# Reading the interface of a minibinder for an L,D-TPase domain

The surface this binder covers is built mainly from helices and their flanking loops, with nonpolar and aromatic side chains lying among charged ones. It belongs to an L,D-TPase catalytic domain-containing protein from Alphaproteobacteria.

Target sequence: MSRTLSRLVIAAAIAAPAAAQAPPQPRAAAPRPASPPPVDRTVLHVQVILDKLGFGPGILDGRGGTSLVNALKGFQESRGMTVTGKADPATLRALYPYRAARPTLSVTLDRDAFTGPFVNPMPKDYADQAKLPAMAYSRPLEKIAERYHTTPAVLVAMNPGVGTIAPGTRITVPNSLPTSRDYPADATPAWRATLNSLNVEARVPQAATITVDKSDGILRALDKDGKVIAQYTATIGSSRDPLPIGDWKVLHVSPNPDWKMNPAILKGVDDSKKAEIIPPGPNNPVGVVWIDLSKEHYGIHGTPSPELIGKAESNGCVRLTNWDAARVALMVKGGTPVIFRA

Starting binder, 93 residues: DDDDDKLKFKNKDDRYNYLLFVASILGLDDDDGKKFVKEILKLVKKYKKDSDDIDDIDAKEIAKILAKKFGIKETSTAMEMIENLVEDLIKND

Here is the predicted structure of the unmutated complex.
Amino acid sequence: MSRTLSRLVIAAAIAAPAAAQAPPQPRAAAPRPASPPPVDRTVLHVQVILDKLGFGPGILDGRGGTSLVNALKGFQESRGMTVTGKADPATLRALYPYRAARPTLSVTLDRDAFTGPFVNPMPKDYADQAKLPAMAYSRPLEKIAERYHTTPAVLVAMNPGVGTIAPGTRITVPNSLPTSRDYPADATPAWRATLNSLNVEARVPQAATITVDKSDGILRALDKDGKVIAQYTATIGSSRDPLPIGDWKVLHVSPNPDWKMNPAILKGVDDSKKAEIIPPGPNNPVGVVWIDLSKEHYGIHGTPSPELIGKAESNGCVRLTNWDAARVALMVKGGTPVIFRA
Amino acid sequence: DDDDDKLKFKNKDDRYNYLLFVASILGLDDDDGKKFVKEILKLVKKYKKDSDDIDDIDAKEIAKILAKKFGIKETSTAMEMIENLVEDLIKND
Repeated sequence: MSRTLSRLVIAAAIAAPAAAQAPPQPRAAAPRPASPPPVDRTVLHVQVILDKLGFGPGILDGRGGTSLVNALKGFQESRGMTVTGKADPATLRALYPYRAARPTLSVTLDRDAFTGPFVNPMPKDYADQAKLPAMAYSRPLEKIAERYHTTPAVLVAMNPGVGTIAPGTRITVPNSLPTSRDYPADATPAWRATLNSLNVEARVPQAATITVDKSDGILRALDKDGKVIAQYTATIGSSRDPLPIGDWKVLHVSPNPDWKMNPAILKGVDDSKKAEIIPPGPNNPVGVVWIDLSKEHYGIHGTPSPELIGKAESNGCVRLTNWDAARVALMVKGGTPVIFRA
Repeated sequence: DDDDDKLKFKNKDDRYNYLLFVASILGLDDDDGKKFVKEILKLVKKYKKDSDDIDDIDAKEIAKILAKKFGIKETSTAMEMIENLVEDLIKND
């Protein structure tokens, strides 16, 4: 009874940033920008192929920059190529076998895309968040955006002639489709629903080792020979709460976690505040999955704010987009080595 | 001279399909992609015929012609990609 309610309860939608810290005062909603930056279709095509190959740039946004360069470098390294970080002719030849991957899809939105719960506005205070039935998406557009490994702003930019969306609306999205949805037999129905909702590829390689490098903010999955088989852009610690350099291991994977906000262990939170248990959901501060590490209180996890990955600081944990965190969760098991490096 | 830099293709069909793939990355549909492949090969051949030294061929100029003709937005990524493709074709065709 209670487990069904925790998975299926509908609530008003709110988007709020993940934070270890309550803001000093409520922020007014920022003015909406007039239009998001344009999407470069050449860049998006390369990003889509790399995302399907496990060299995730984070957001599929059609924008050049460090995330694309790092994804290209990871792919090049995995293939024993000169690591240029550029879509040079040799790299395009290596991508050619994956040419069937279209950069975008035209999708007709179904009723599921509009099925809640939704929470809007998201309370900023953890005590109020703890009262919610779920840390749900704020609106259908956010749910749709995360399904296609992107943001609402990118979807608006890709669909300039589309106004209000509804079931039956046809939109263009980045091609995040997996080749398989045959998730592990021991995955719960709720975890399968999350993996399906995020278009997570079920046929992922298994990591012999995970590495996280402070120098570039990249999480890498390695095979037994030390070859890079996947990688993702991460947000890692800060000067206040640095990435704990060392040799760790995965203890367990917690799909769709609640999150205990404990003022005594979080930097920047008033120690006199009451501990709170924040309910599961894609907008939970740790997102859709917590990968627990042998370093006490540290993990690899998702985020409510995929647009901040690689750009913001964390409380020492390794933060990924929800879809990348879910991919990593399928690549690891209890005992998988996790090495945090400088 | 070092052959490590050049594209190696099994046959002309293999090269043609690779060039179609690059055209699709540049955002061209199938019809415009076929025209693009024809045009890039035609331009490379013309410039090689008209030049005494292949090192004097301006791949950036050819890339601009192609981008304008096919309505390819002249972003740094797209222009670098076309220029590198032209340079490789000059060396290998």

Every structure here is a prediction, and every verdict on binding is computed from those structures rather than measured. Each mutant is built on the current lead, the best design so far, and compared with it. Substitutions are always in the binder, and the target's residues are labelled as such.

## N17E and M81A

Q: I'm curious: do N17E and M81A leave the target bound more firmly than the starting design does?

A: No, far less firmly, the prediction says. In the start, N17 on helix 1 rests against target Y96, and M81 on helix 4 meets target T42 and L92. The mutant has no reliable docked position, so its contacts cannot be read. Alanine may leave a gap where methionine sat, but the effects of the two changes cannot be separated.

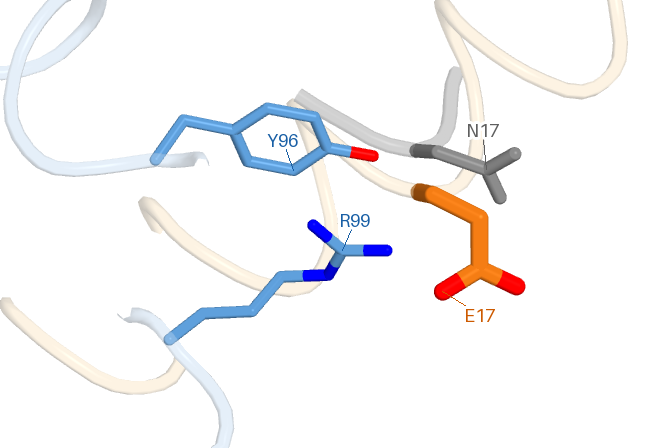
N17E with target Y96 and R99, showing, as in all close-ups, the old side chain in gray, the new in orange and target residues in blue. Dashes in these pictures mark polar contacts in a single prediction; the text follows the consensus of the predictions, so the two can differ.

## K6Y and L7Y

Q: Can you explain whether the K6Y, L7Y mutant gains or loses affinity relative to the current lead?

A: It loses predicted affinity. Both positions lie in a binder loop. K6 has no stable partner, and Y6 only grazes target R93. L7 lies against target P89 and R93, whereas Y7 keeps only R93. A flat ring may fit beside the proline less well than branched leucine does.

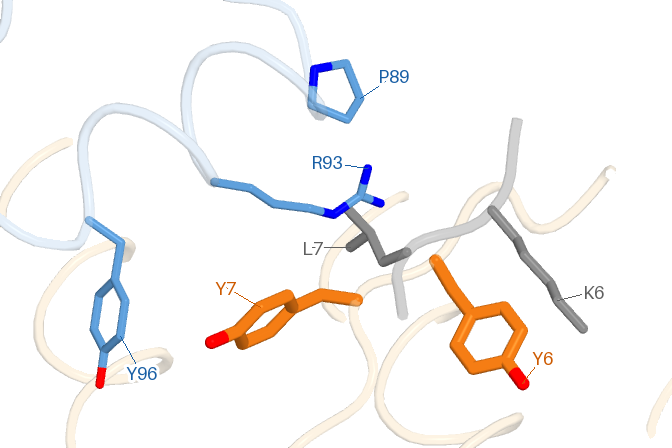
K6Y and L7Y with target P89, R93 and Y96.

## N17W and F21V

Q: With N17W and F21V, is binding tightened or loosened?

A: Greatly loosened, by the look of the model, which finds no dependable arrangement for the complex. In the lead, F21 on helix 1 nestles among target I49, L95, Y96 and R99, and N17 also touches that tyrosine. Valine probably cannot fill the ring's space, although a bulky tryptophan at 17 could add crowding of its own.

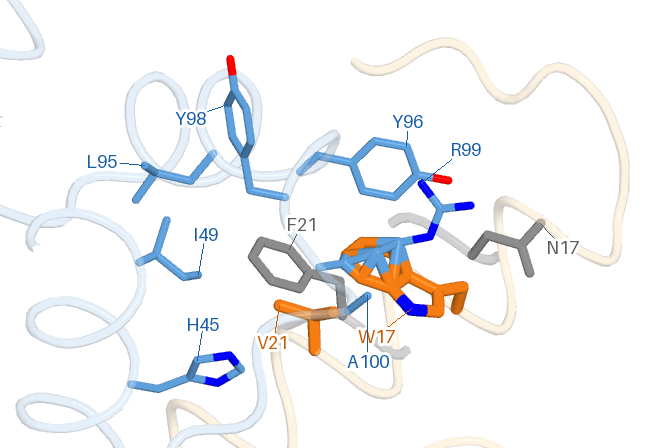
N17W and F21V with target H45, I49, L95, Y96, Y98, R99 and A100.

## Y18W and I25N

Q: True or false: compared with the current lead, Y18W and I25N change binding very little?

A: False; predicted binding deteriorates sharply, and the binder's placement becomes uncertain. On helix 1, Y18 hydrogen-bonds to the backbone of target P89 and leans on target L92 and R93. I25 lies against target H45 and makes a backbone hydrogen bond with target T42. Tryptophan may be too broad for its space, or asparagine too polar for its own.

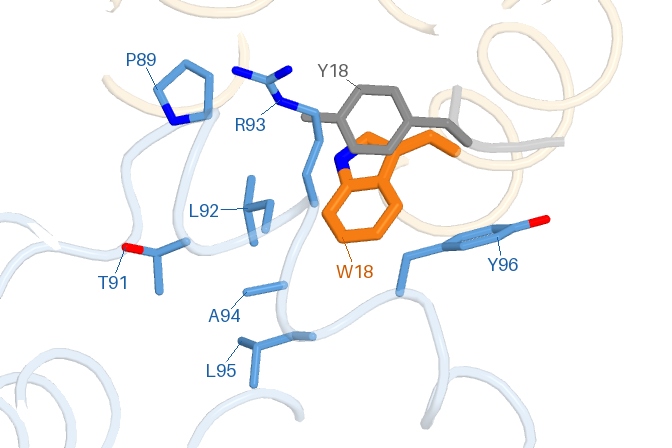
Y18W, overlaid on the earlier design's pose, with target P89, T91, L92, R93, A94, L95 and Y96.

## L7Q and F21Y

Q: Thinking about L7Q and F21Y for the binder. Worth it?

A: Probably not; binding is predicted to fall steeply, with no trustworthy complex to inspect. Glutamine puts an amide where L7 covers target P89 and R93. Tyrosine adds a hydroxyl to the ring that sits by target I49 and L95. Burying a polar group without a partner is costly, which might apply at either site.

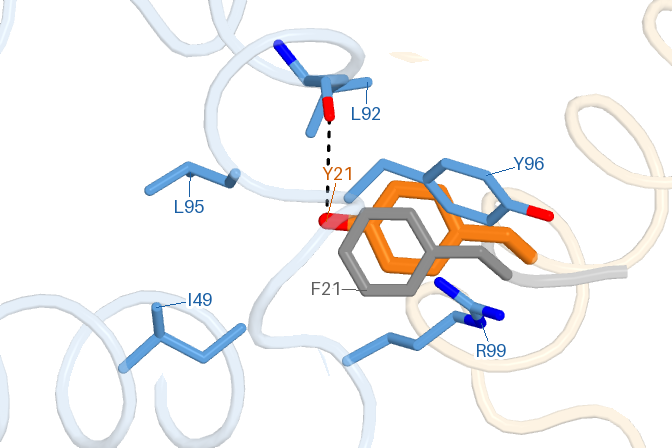
F21Y with target I49, L92, L95, Y96 and R99.

## K6E and I25T

Q: Would K6E and I25T leave the target held more firmly than the current lead does?

A: No, the expected hold is much weaker, and the mutant does not dock convincingly. K6 has no lasting target contact to lose, so suspicion falls on I25T, which sets a smaller, more polar side chain beside target H45. The charge reversal at 6 could still contribute.

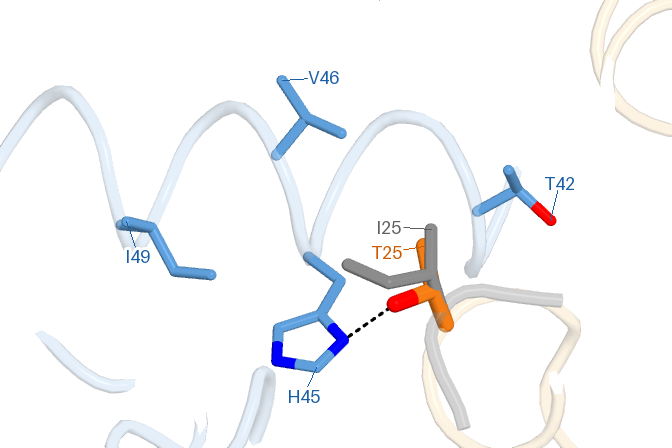
I25T with target T42, H45, V46 and I49.

## L26P and E80K

Q: Does the L26P, E80K mutant gain or lose affinity against the current lead?

A: It loses a great deal in the prediction, which leaves its position on the target unresolved. L26 only brushes target T42, but proline lacks a backbone NH and could distort helix 1. On helix 4, E80 forms a salt bridge with target K86, and lysine would make that a meeting of like charges. Either could account for the loss.

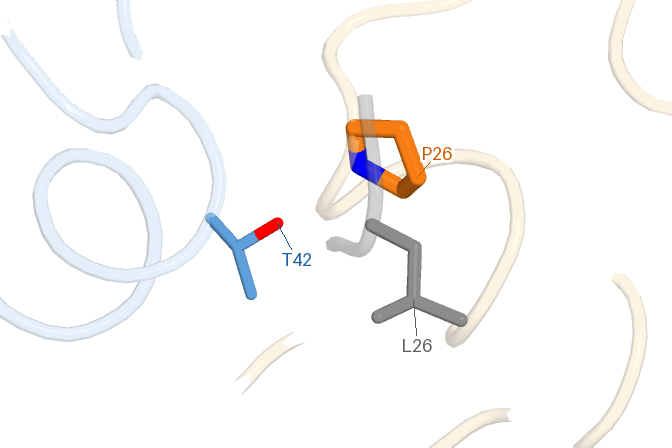
L26P with target T42.

## L7M and F21L

Q: Do L7M and F21L tighten binding or loosen it?

A: They loosen it greatly, going by the model, and no credible docking emerges. Both new side chains are nonpolar, so greasiness alone seems insufficient against target P89 and R93, or among target I49, L95, Y96 and R99. Valine, tyrosine and leucine at 21 all appear in large losses, suggesting that phenylalanine's particular shape matters, though each comes with a second substitution.

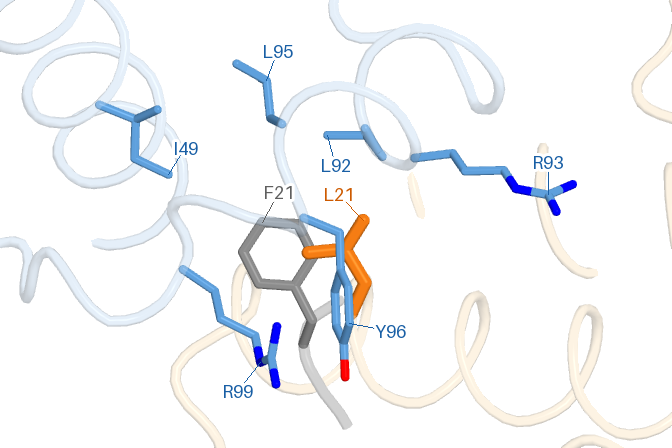
F21L with target I49, L92, R93, L95, Y96 and R99.

## S24D and T77M

Q: True or false: S24D and T77M make little difference to binding?

A: False; predicted binding improves. S24 on helix 1 hardly reaches target H45, whereas D24 forms salt bridges with target R41 and R102, plus a backbone hydrogen bond with R41. On helix 4, T77 touches only target V43, while the longer M77 also reaches target V46 and L68. Nearby, binder E80 settles against target K86, and binder M81 against target A87.

Charge pairing and fuller nonpolar packing are both plausible causes. This mutant becomes the current lead.

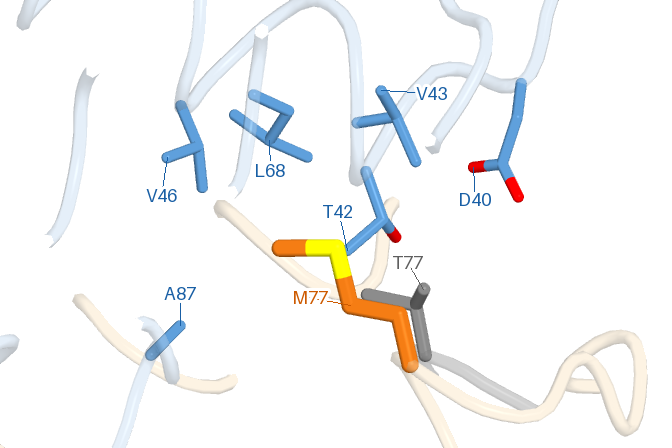
T77M with target D40, T42, V43, V46, L68 and A87.

## D14E and M81E

Q: Are D14E and M81E worth adding?

A: Probably not; a large drop in binding is predicted, and the complex loses its well-defined arrangement. D14 on helix 1 forms a salt bridge with target R93, and glutamate keeps that charge on a longer arm. M81E looks more disruptive, placing a charge against target T42, A87 and L92. Together with the M81A mutant, this hints that position 81 needs nonpolar bulk.

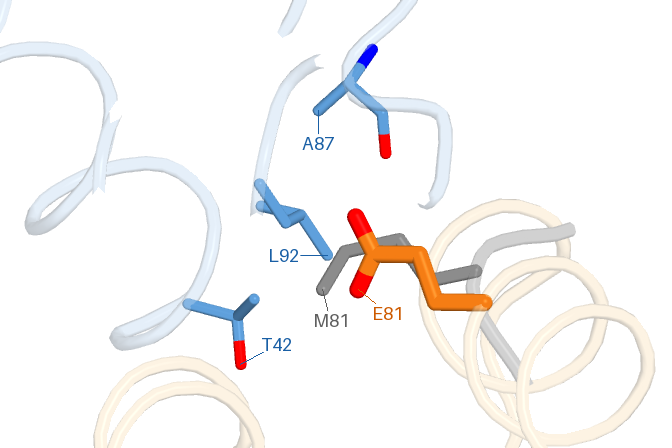
M81E with target T42, A87 and L92.

## D5S and D24Y

Q: I'd appreciate your view: is the target bound more firmly with D5S and D24Y than by the current lead?

A: No, less firmly, as modelled. In the binder's loop, D5 hydrogen-bonds to target T82, while S5 finds no regular partner. Y24 rests on target H45 but gives up the aspartate's bonds to target R41 and R102. Binder M77 also slips away from target L68. The new ring contact apparently cannot repay these losses.

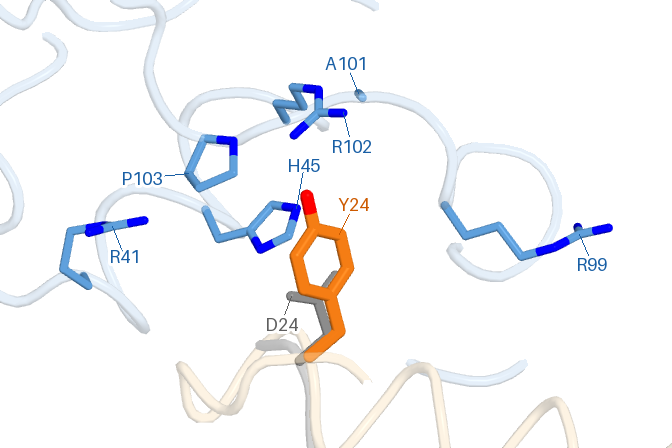
D24Y with target R41, H45, R99, A101, R102 and P103.

## N17E and D24A

Q: Compared with the current lead, is affinity gained or lost with N17E and D24A?

A: Predicted affinity is lost. E17 lies against target Y96 just as N17 does, but A24 drops the links to target R41 and R102 and merely skims target H45. Both replacements of D24 accompany a decline, which points to its negative charge as useful. E17's retained contact also casts more suspicion on M81A in the first mutant, though N17E may carry a cost too.

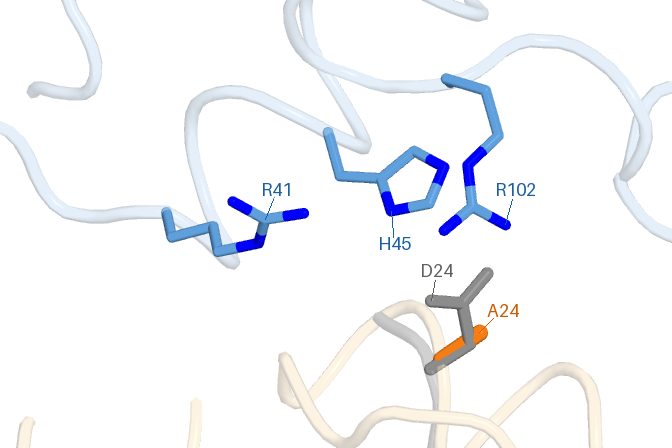
D24A with target R41, H45 and R102.

## Y18F and D88Y

Q: With Y18F and D88Y, is the interface tightened or loosened?

A: Tightened, by the look of the prediction. F18 gives up the hydrogen bond to the backbone of target P89, keeps target L92 and R93, and adds target Y96. Without its hydroxyl, the ring may settle better on this patch. On helix 4, binder Y88 touches target P89 as binder D88 does, but an aromatic face plausibly suits proline better than a carboxylate. Neither change can be credited alone, and both carry into the new current lead.

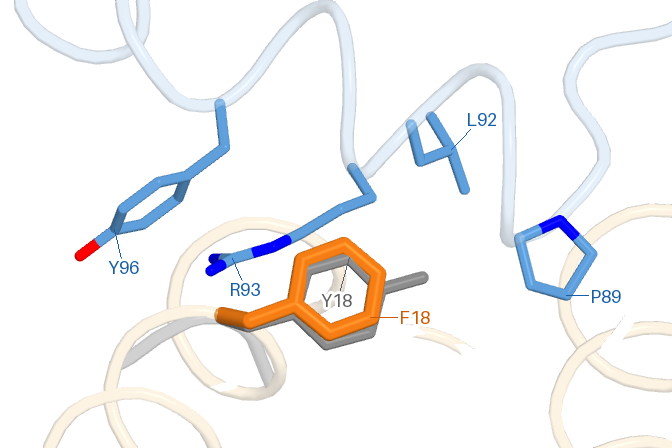
Y18F with target P89, L92, R93 and Y96.

## I25Q and N84Y

Q: True or false: I25Q and N84Y leave binding much as it is in the current lead?

A: False; computed binding deteriorates markedly. Q25 lies against target L92, abandoning the isoleucine's contacts with target T42 and H45. On helix 4, Y84 meets target P89 just as N84 does.

The changes spread: binder F21 trades target I49 for L92, binder L7 leaves target P89 and A90, and binder M77 picks up target K86. The binder seems to shift, perhaps because polar side chains suit position 25 poorly, or because Y84 crowds the proline.

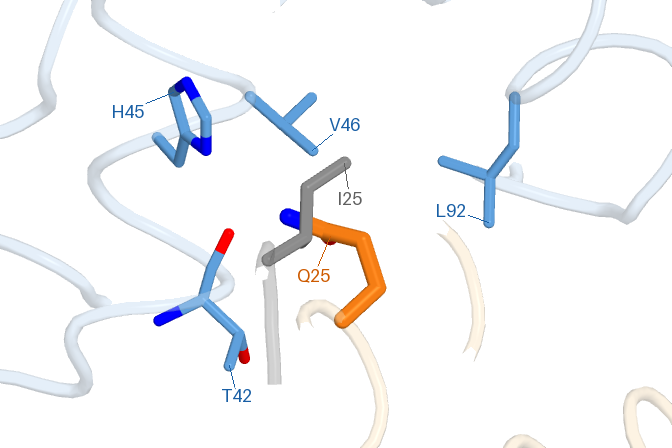
I25Q with target T42, H45, V46 and L92.

## F9P and F18N

Q: What about F9P and F18N? Worth making?

A: Probably not; binding is expected to fall a long way. Loop residue F9 lies on target R93, whereas P9 makes no sustained contact. N18 keeps target R93 and Y96 but loses target L92. Binder K8 also loses its backbone hydrogen bond with target R93, binder L7 leaves target P89, and binder M77 leaves target L68. Proline may reshape the loop, while asparagine is probably too small and polar to cover the leucine.

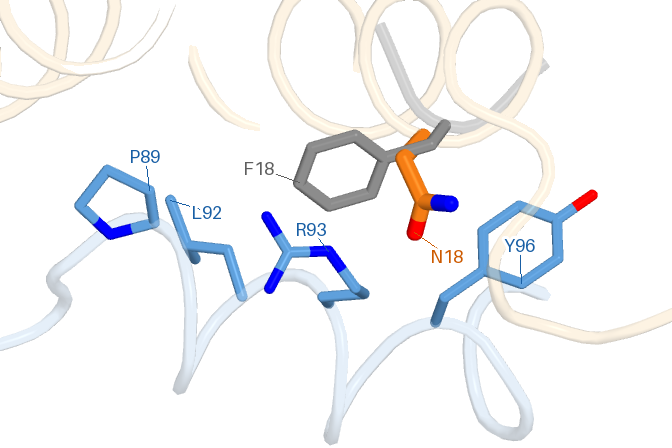
F18N with target P89, L92, R93 and Y96.

## The resulting design

The best design overall carries Y18F, S24D, T77M and D88Y. It is predicted to bind far better than the start, with a confidently modelled interface.

Final sequence: DDDDDKLKFKNKDDRYNFLLFVADILGLDDDDGKKFVKEILKLVKKYKKDSDDIDDIDAKEIAKILAKKFGIKETSMAMEMIENLVEYLIKND

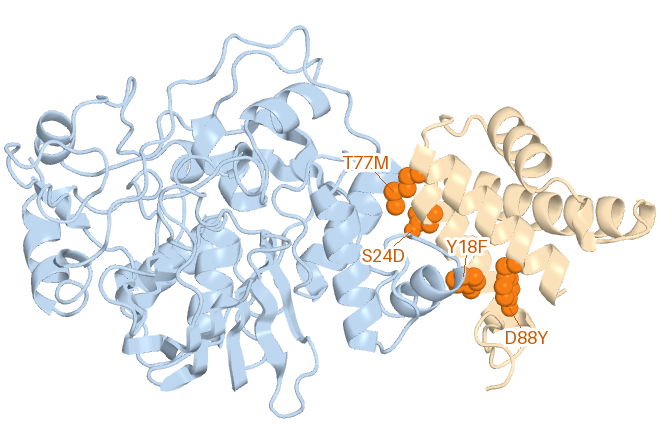
The whole final complex, with the target in pale blue, the binder in pale orange and side chains that differ from the start as orange spheres.

## What this target wants from a binder

Because the substitutions come in pairs, preferences at single positions are inferences. On helix 1, the predictions favor phenylalanine at 21, among target I49, L95, Y96 and R99, and at 18, over target L92, R93 and Y96. Nonpolar V22 and I25 cover target L92 and H45, respectively. On helix 4, they favor long nonpolar side chains: M77 toward target V43, V46 and L68, and M81 toward target T42, A87 and L92.

Acidic side chains suit the target's basic residues. Binder D14 pairs with target R93, E80 with target K86, and D24 with target R102, its link to R41 being absent from the final model. Binder L7, N84 and Y88 surround target P89, while the loop through K8 and F9 holds target R93.

The predictions argue against replacing F21, putting polar side chains at 25, shrinking or charging M81, and removing the charge at 24. They also disfavor swapping L7, using tryptophan or asparagine at 18 and, on thinner evidence, introducing proline at 9 or 26 or lysine at 80.